The target was a BolA family transcriptional regulator from Alphaproteobacteria, or possibly one domain of it: MQKPIETLIRTRLTKGLDLRYLQIENQSHLHAGHKAMQGVTHAETHFVLRLWAKEFESLSLVKQQRLVYGLLKDLMPQPIHALSLKIKSELDFSG

The starting design was a 91-residue minibinder: NLEDFIRGLGENGFEPNDKGNILLYSLFKILFDIYKYKKPKTEKEFEEVKKEGKEKLRKEAKKYGVSDEELEDFLEFFEEQMEIIEKFYEQ

The site spanned a target helix carrying Leu61, Val62, Lys63, Arg66, Tyr69 and Lys73, a loop around Pro77, and a strand from Ala82 to Lys88. The binder's fourth helix lay along the target helix, and its first helix met the strand. Nothing here was measured: every structure and every effect on binding was computed.

The first candidate combined Asn12Tyr and Phe88Val. Binder Asn12 had grazed target Ser84 and Lys86, and Phe88 had rested on target Pro77. Predicted recognition was about equal to that of the starting design, which remained the working design. Tyr12 packed on target Leu85 and Lys86 and hydrogen-bonded to the Leu85 backbone, while Val88 still reached Pro77. The binder also shifted and lost packing on target His31 and Leu61, perhaps cancelling any gain.

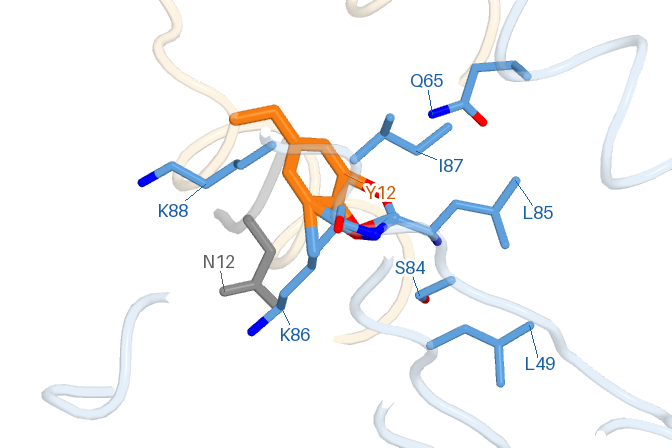
Asn12Tyr near target Ser84, Leu85 and Lys86, with the old binder laid onto the new pose, the old side chain gray, the new one orange and target residues blue. In every panel, a dashed line is a polar contact in that particular model; some don't hold up in repeat predictions, and the text doesn't count them.

Next came Lys87Arg, at a lysine that had leaned on target Pro77. Predicted affinity stayed about level, and the edit was dropped. Arginine hydrogen-bonded to the backbone of target Lys73 and Met76, but packing on Pro77 and His31 was lost, so the exchange may have been an even one.

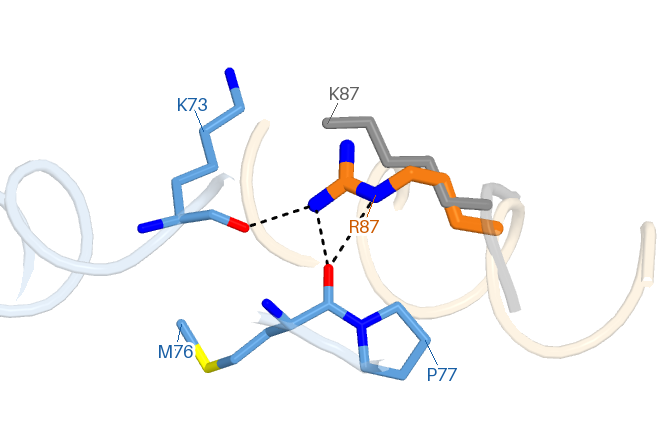
Lys87Arg with target Lys73, Met76 and Pro77.

Tyr25Lys was then paired with Phe74Tyr. Binder Tyr25 had no steady target contact, and Phe74 sat against target Val62. Against the working design, this candidate was predicted to be stronger, and both edits were carried forward. Lys25 also stayed clear of the target, Tyr74 kept the Val62 contact, and binder Leu24 lost its packing on target Leu61. These contacts did not explain the gain.

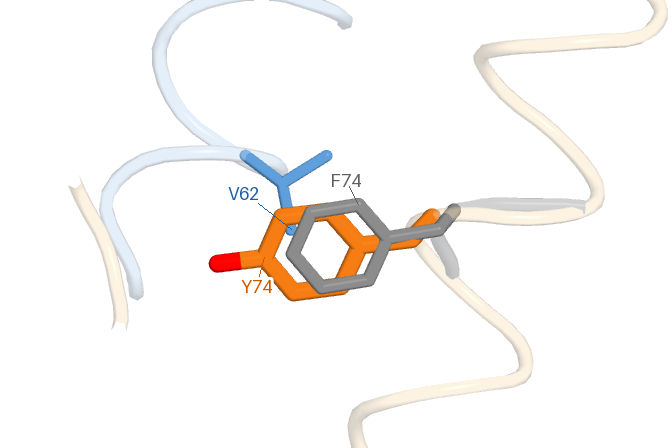
Phe74Tyr with target Val62.

The following candidate carried Asn1Tyr, Asn12Phe and Tyr74Ala. Binder Asn1 had no steady partner, Asn12 lay against target Lys86, and Tyr74 covered target Val62. Modelled engagement faded sharply, so none was kept. Tyr1 brushed target His31, Phe12 stayed on Lys86, and binder Glu69 gained a salt bridge to target Lys63. Ala74 hardly reached Val62, making lost hydrophobic packing a plausible cause, though the other edits may have contributed.

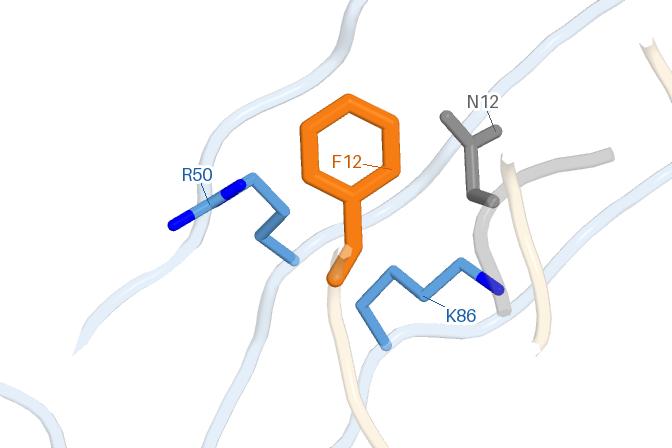
Asn12Phe with target Arg50 and Lys86, the old binder laid onto the new pose.

Phe14Asn and Phe77Pro came next. Binder Phe14 had no consistent target contact, whereas Phe77 nestled among target Val62, Gln65, Arg66 and Tyr69. Predicted recognition was far poorer than in the working design, and both edits were discarded. The binder could no longer be placed reliably. Proline removed a broad aromatic surface and probably disrupted the fourth helix, although Phe14Asn could also have hurt.

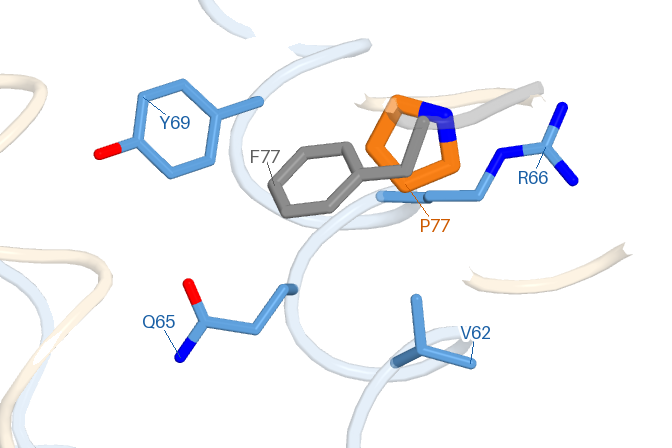
Phe77Pro with target Val62, Gln65, Arg66 and Tyr69, the variant laid onto the earlier pose.

Glu76Gln altered a glutamate that had packed and formed a salt bridge with target Arg66. Predicted affinity rose, and this became the working design. Glutamine still packed on Arg66 and now hydrogen-bonded to it. Binder Asp4 gained a hydrogen bond to target His46, and binder Asn12 one to target Tyr69, while some packing elsewhere was lost. With binder Asp73 and Glu80 already pairing with Arg66, a neutral amide may have eased the crowding of negative charge.

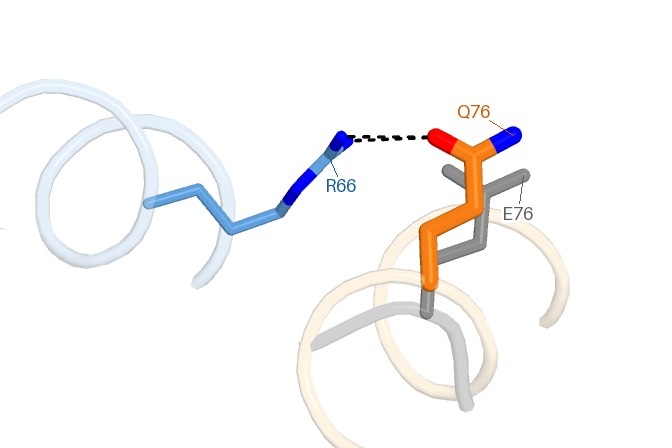
Glu76Gln with target Arg66.

Gly8Ser, Asn21Asp and Gln81Met were tried together. The backbone of binder Gly8 had hydrogen-bonded to target Ser84, while Asn21 and Gln81 only skimmed target Leu61 and Tyr69, respectively. The candidate was predicted to bind more strongly than the working design, and all three edits were kept. Ser8 retained the Ser84 bond, packed on target Ala82 and Leu83, and hydrogen-bonded to the Leu83 backbone. Asp21 settled against Leu61 and Met81 against Tyr69. A small hydroxyl suits an exposed strand backbone, and methionine suits an aromatic ring, but no single edit could be credited.

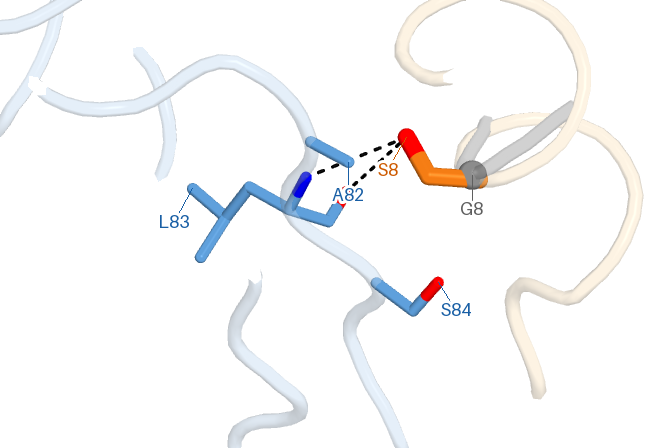
Gly8Ser with target Ala82, Leu83 and Ser84.

Another candidate joined Glu11Gly and Tyr74His. Binder Glu11 had hydrogen-bonded through its backbone to target Lys86, and Tyr74 lay on target Val62. Modelled engagement remained roughly steady, and neither edit was adopted. Glycine kept the backbone bond, histidine still packed on Val62, and binder Gln91 picked up target Pro77. The smaller ring apparently sufficed.

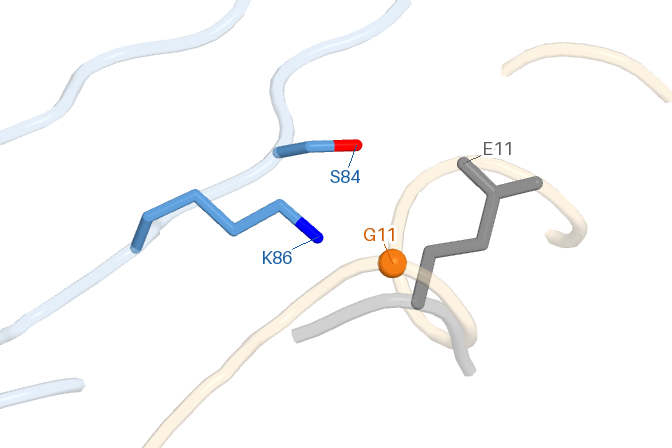
Glu11Gly with target Ser84 and Lys86.

Glu11Gly was also tried alone, at that same backbone contact with target Lys86. Predicted recognition was about equal to that of the working design, which stayed in place. The bond survived again, and binder Gln91 again reached target Pro77. Since the bond came from the main chain, the glutamate side chain was probably dispensable.

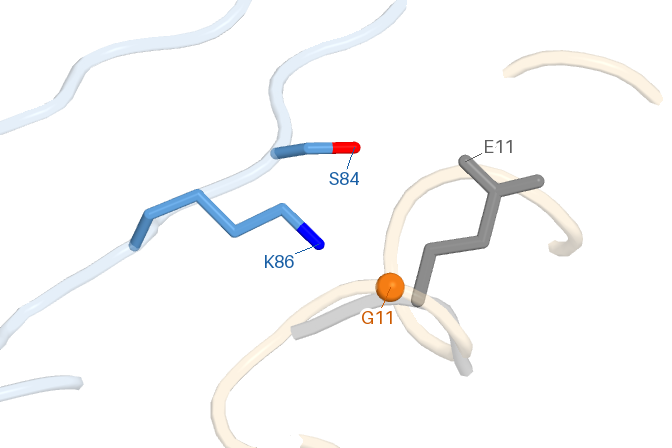
Glu11Gly on its own, with target Ser84 and Lys86.

Arg7Lys was then combined with Tyr74His. Binder Arg7 had no lasting target contact, while Tyr74 met target Val62. Computed affinity stayed about level, and the pair was set aside. Lys7 found no steady partner either, and His74 again covered Val62, suggesting that a ring mattered more here than the tyrosine hydroxyl.

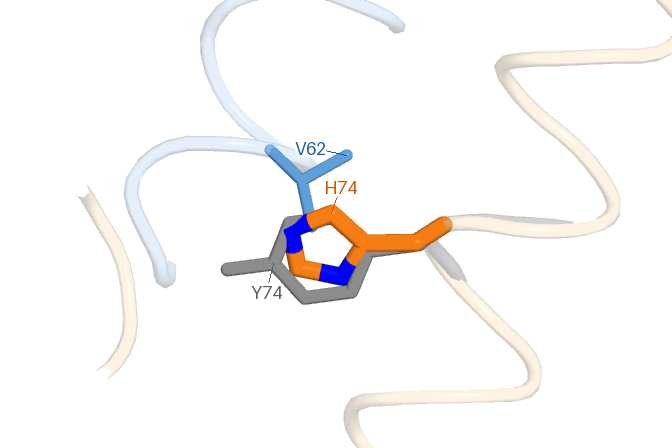
Tyr74His with target Val62.

The next candidate carried Gln76Asn, Lys87Tyr and Gln91Tyr. Binder Gln76 had packed on target Arg66 and Lys87 on target Pro77, while Gln91 grazed Pro77 and Gln78. Predicted binding was weaker than in the working design, so the edits were dropped. Asn76 and Tyr87 kept the same partners, and Tyr91 packed on Gln78. The contacts offered no clear reason for the decline.

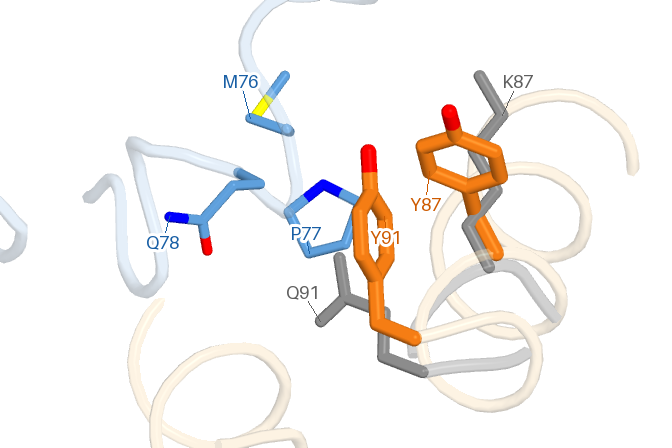
Lys87Tyr and Gln91Tyr with target Met76, Pro77 and Gln78.

Asp73Tyr and Glu80Tyr replaced acids on the fourth helix. Binder Asp73 had formed salt bridges with target Lys63 and Arg66, and Glu80 with Arg66. Modelled engagement fell away steeply, and the working design was retained. No trustworthy pose emerged. Bulky neutral rings probably fitted poorly against this positive patch and left its charges unpaired.

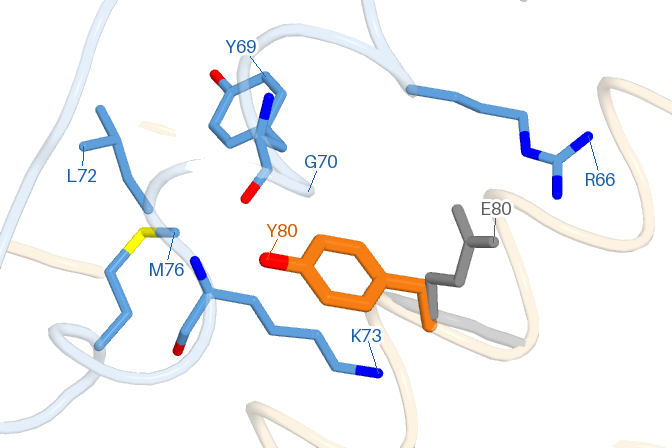
Glu80Tyr with target Arg66, Tyr69 and Lys73, the variant laid onto the earlier pose.

Then came Asn12Ala, Glu15Gln and Ile84Tyr. Binder Asn12 had hydrogen-bonded to target Gln65, Tyr69 and the Leu85 backbone. Glu15 had bonded to target Ser89 and the Ile87 backbone, and Ile84 had packed on target Lys73 and Met76. Predicted recognition was much poorer, and none of the edits was kept. Ala12 had no steady contact, Gln15 bonded to target Lys86 instead, and Tyr84 kept the same partners. Binder Glu11 and Gly13 also lost backbone bonds to the strand, so a loosened loop was a likely cause, though no edit was isolated.

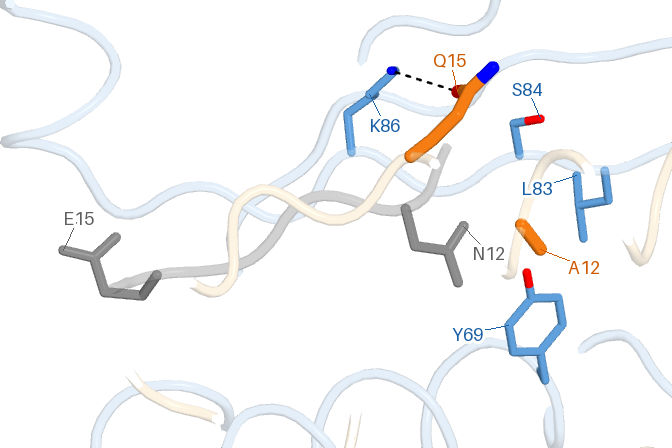
Asn12Ala and Glu15Gln with target Tyr69, Leu83, Ser84 and Lys86, the old binder laid onto the new pose.

Asn1Ser changed the binder's first residue, which had only brushed target His81. Predicted affinity held about level, and the edit was not adopted. Serine made the same glancing contact, suggesting that this end of the chain contributed little.

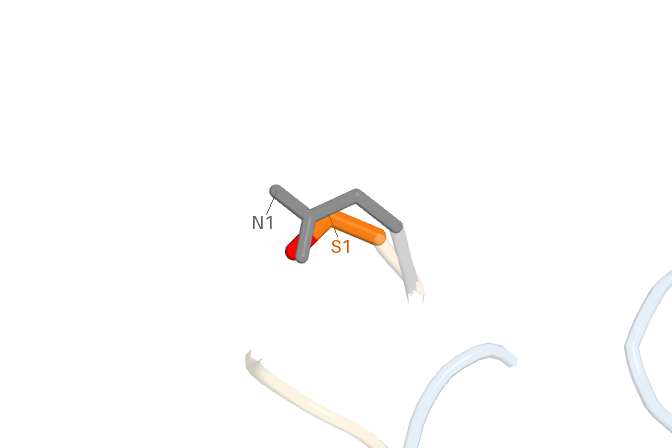
Asn1Ser, with no target residue near enough to be drawn.

Phe14Leu was paired with Asp73Asn. Binder Phe14 by then rested on target Leu61, and Asp73 paired with target Lys63 and Arg66. The candidate was predicted to be roughly equivalent to the working design, which stayed unchanged. Leu14 lost the Leu61 contact, while Asn73 packed on Lys63 and hydrogen-bonded to Arg66. Binder Glu11 also gained a bond to target Ser84. A similarly sized amide could apparently stand in for the acid, at least with binder Glu80 still present.

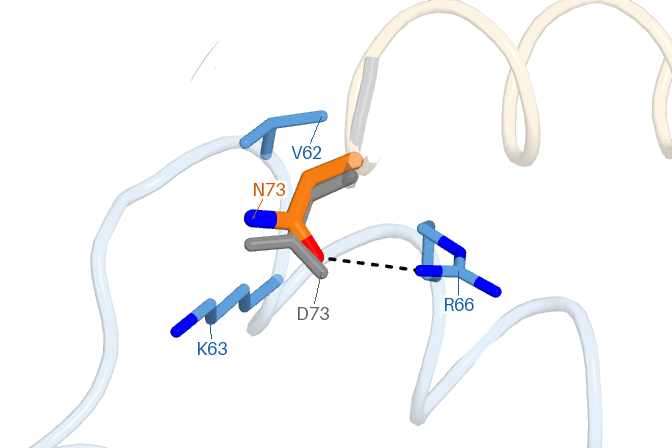
Asp73Asn with target Val62, Lys63 and Arg66.

Ser8Tyr was combined with Gln91Leu. Binder Ser8 had fitted against target Ala82, Leu83 and Ser84, and Gln91 had skimmed target Pro77 and Gln78. Modelled engagement faded markedly, and both edits were discarded. Leu91 had no steady contact. Tyr8 spread onto target His31, His46 and Val48 and hydrogen-bonded to target Gln27, but its bonds to the strand disappeared. So did the contacts of binder Asp4 with His46 and binder Glu11 with target Lys86. The large ring may have wedged the first helix out of position.

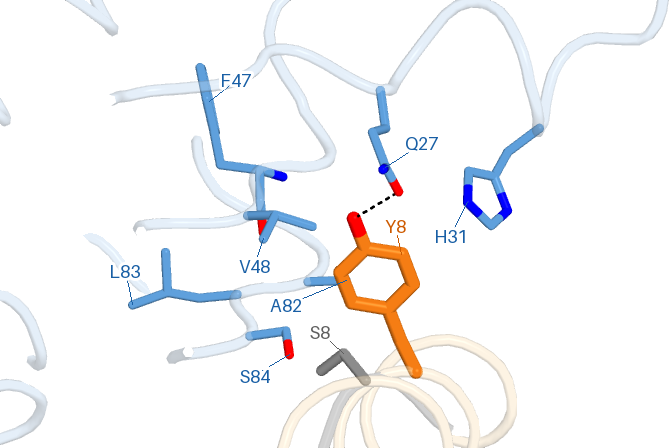
Ser8Tyr with target Gln27, His31, Val48, Ala82, Leu83 and Ser84.

The best design overall carried Gly8Ser, Asn21Asp, Tyr25Lys, Phe74Tyr, Glu76Gln and Gln81Met, and was predicted to bind far better than the start, with a confidently modelled interface: NLEDFIRSLGENGFEPNDKGDILLKSLFKILFDIYKYKKPKTEKEFEEVKKEGKEKLRKEAKKYGVSDEELEDYLQFFEEMMEIIEKFYEQ

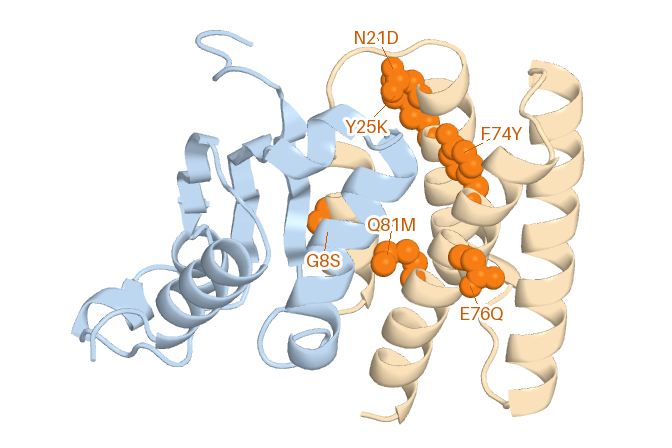
The whole final complex, with the target pale blue, the binder pale orange and side chains that differ from the start as orange spheres.

For this target, the predictions favored a binder that held both the helix and the strand. On the helix, they favored Phe77 amid target Val62, Gln65, Arg66 and Tyr69, a ring at binder position 74 over Val62, and Met81 against Tyr69. Target Lys63 and Arg66 were best met by polar side chains: aspartate or asparagine at binder position 73, glutamine at 76 and glutamate at 80. Along the strand, the predictions favored a small residue such as serine at binder position 8, with Asn12, Gly13 and Glu15 supplying hydrogen bonds between target Leu85 and Ser89. Binder positions 1, 7 and 11 tolerated some change. The edits to avoid, each seen only in combination with others, were tyrosine at 8, 73 or 80, proline at 77, and alanine at 12 or 74.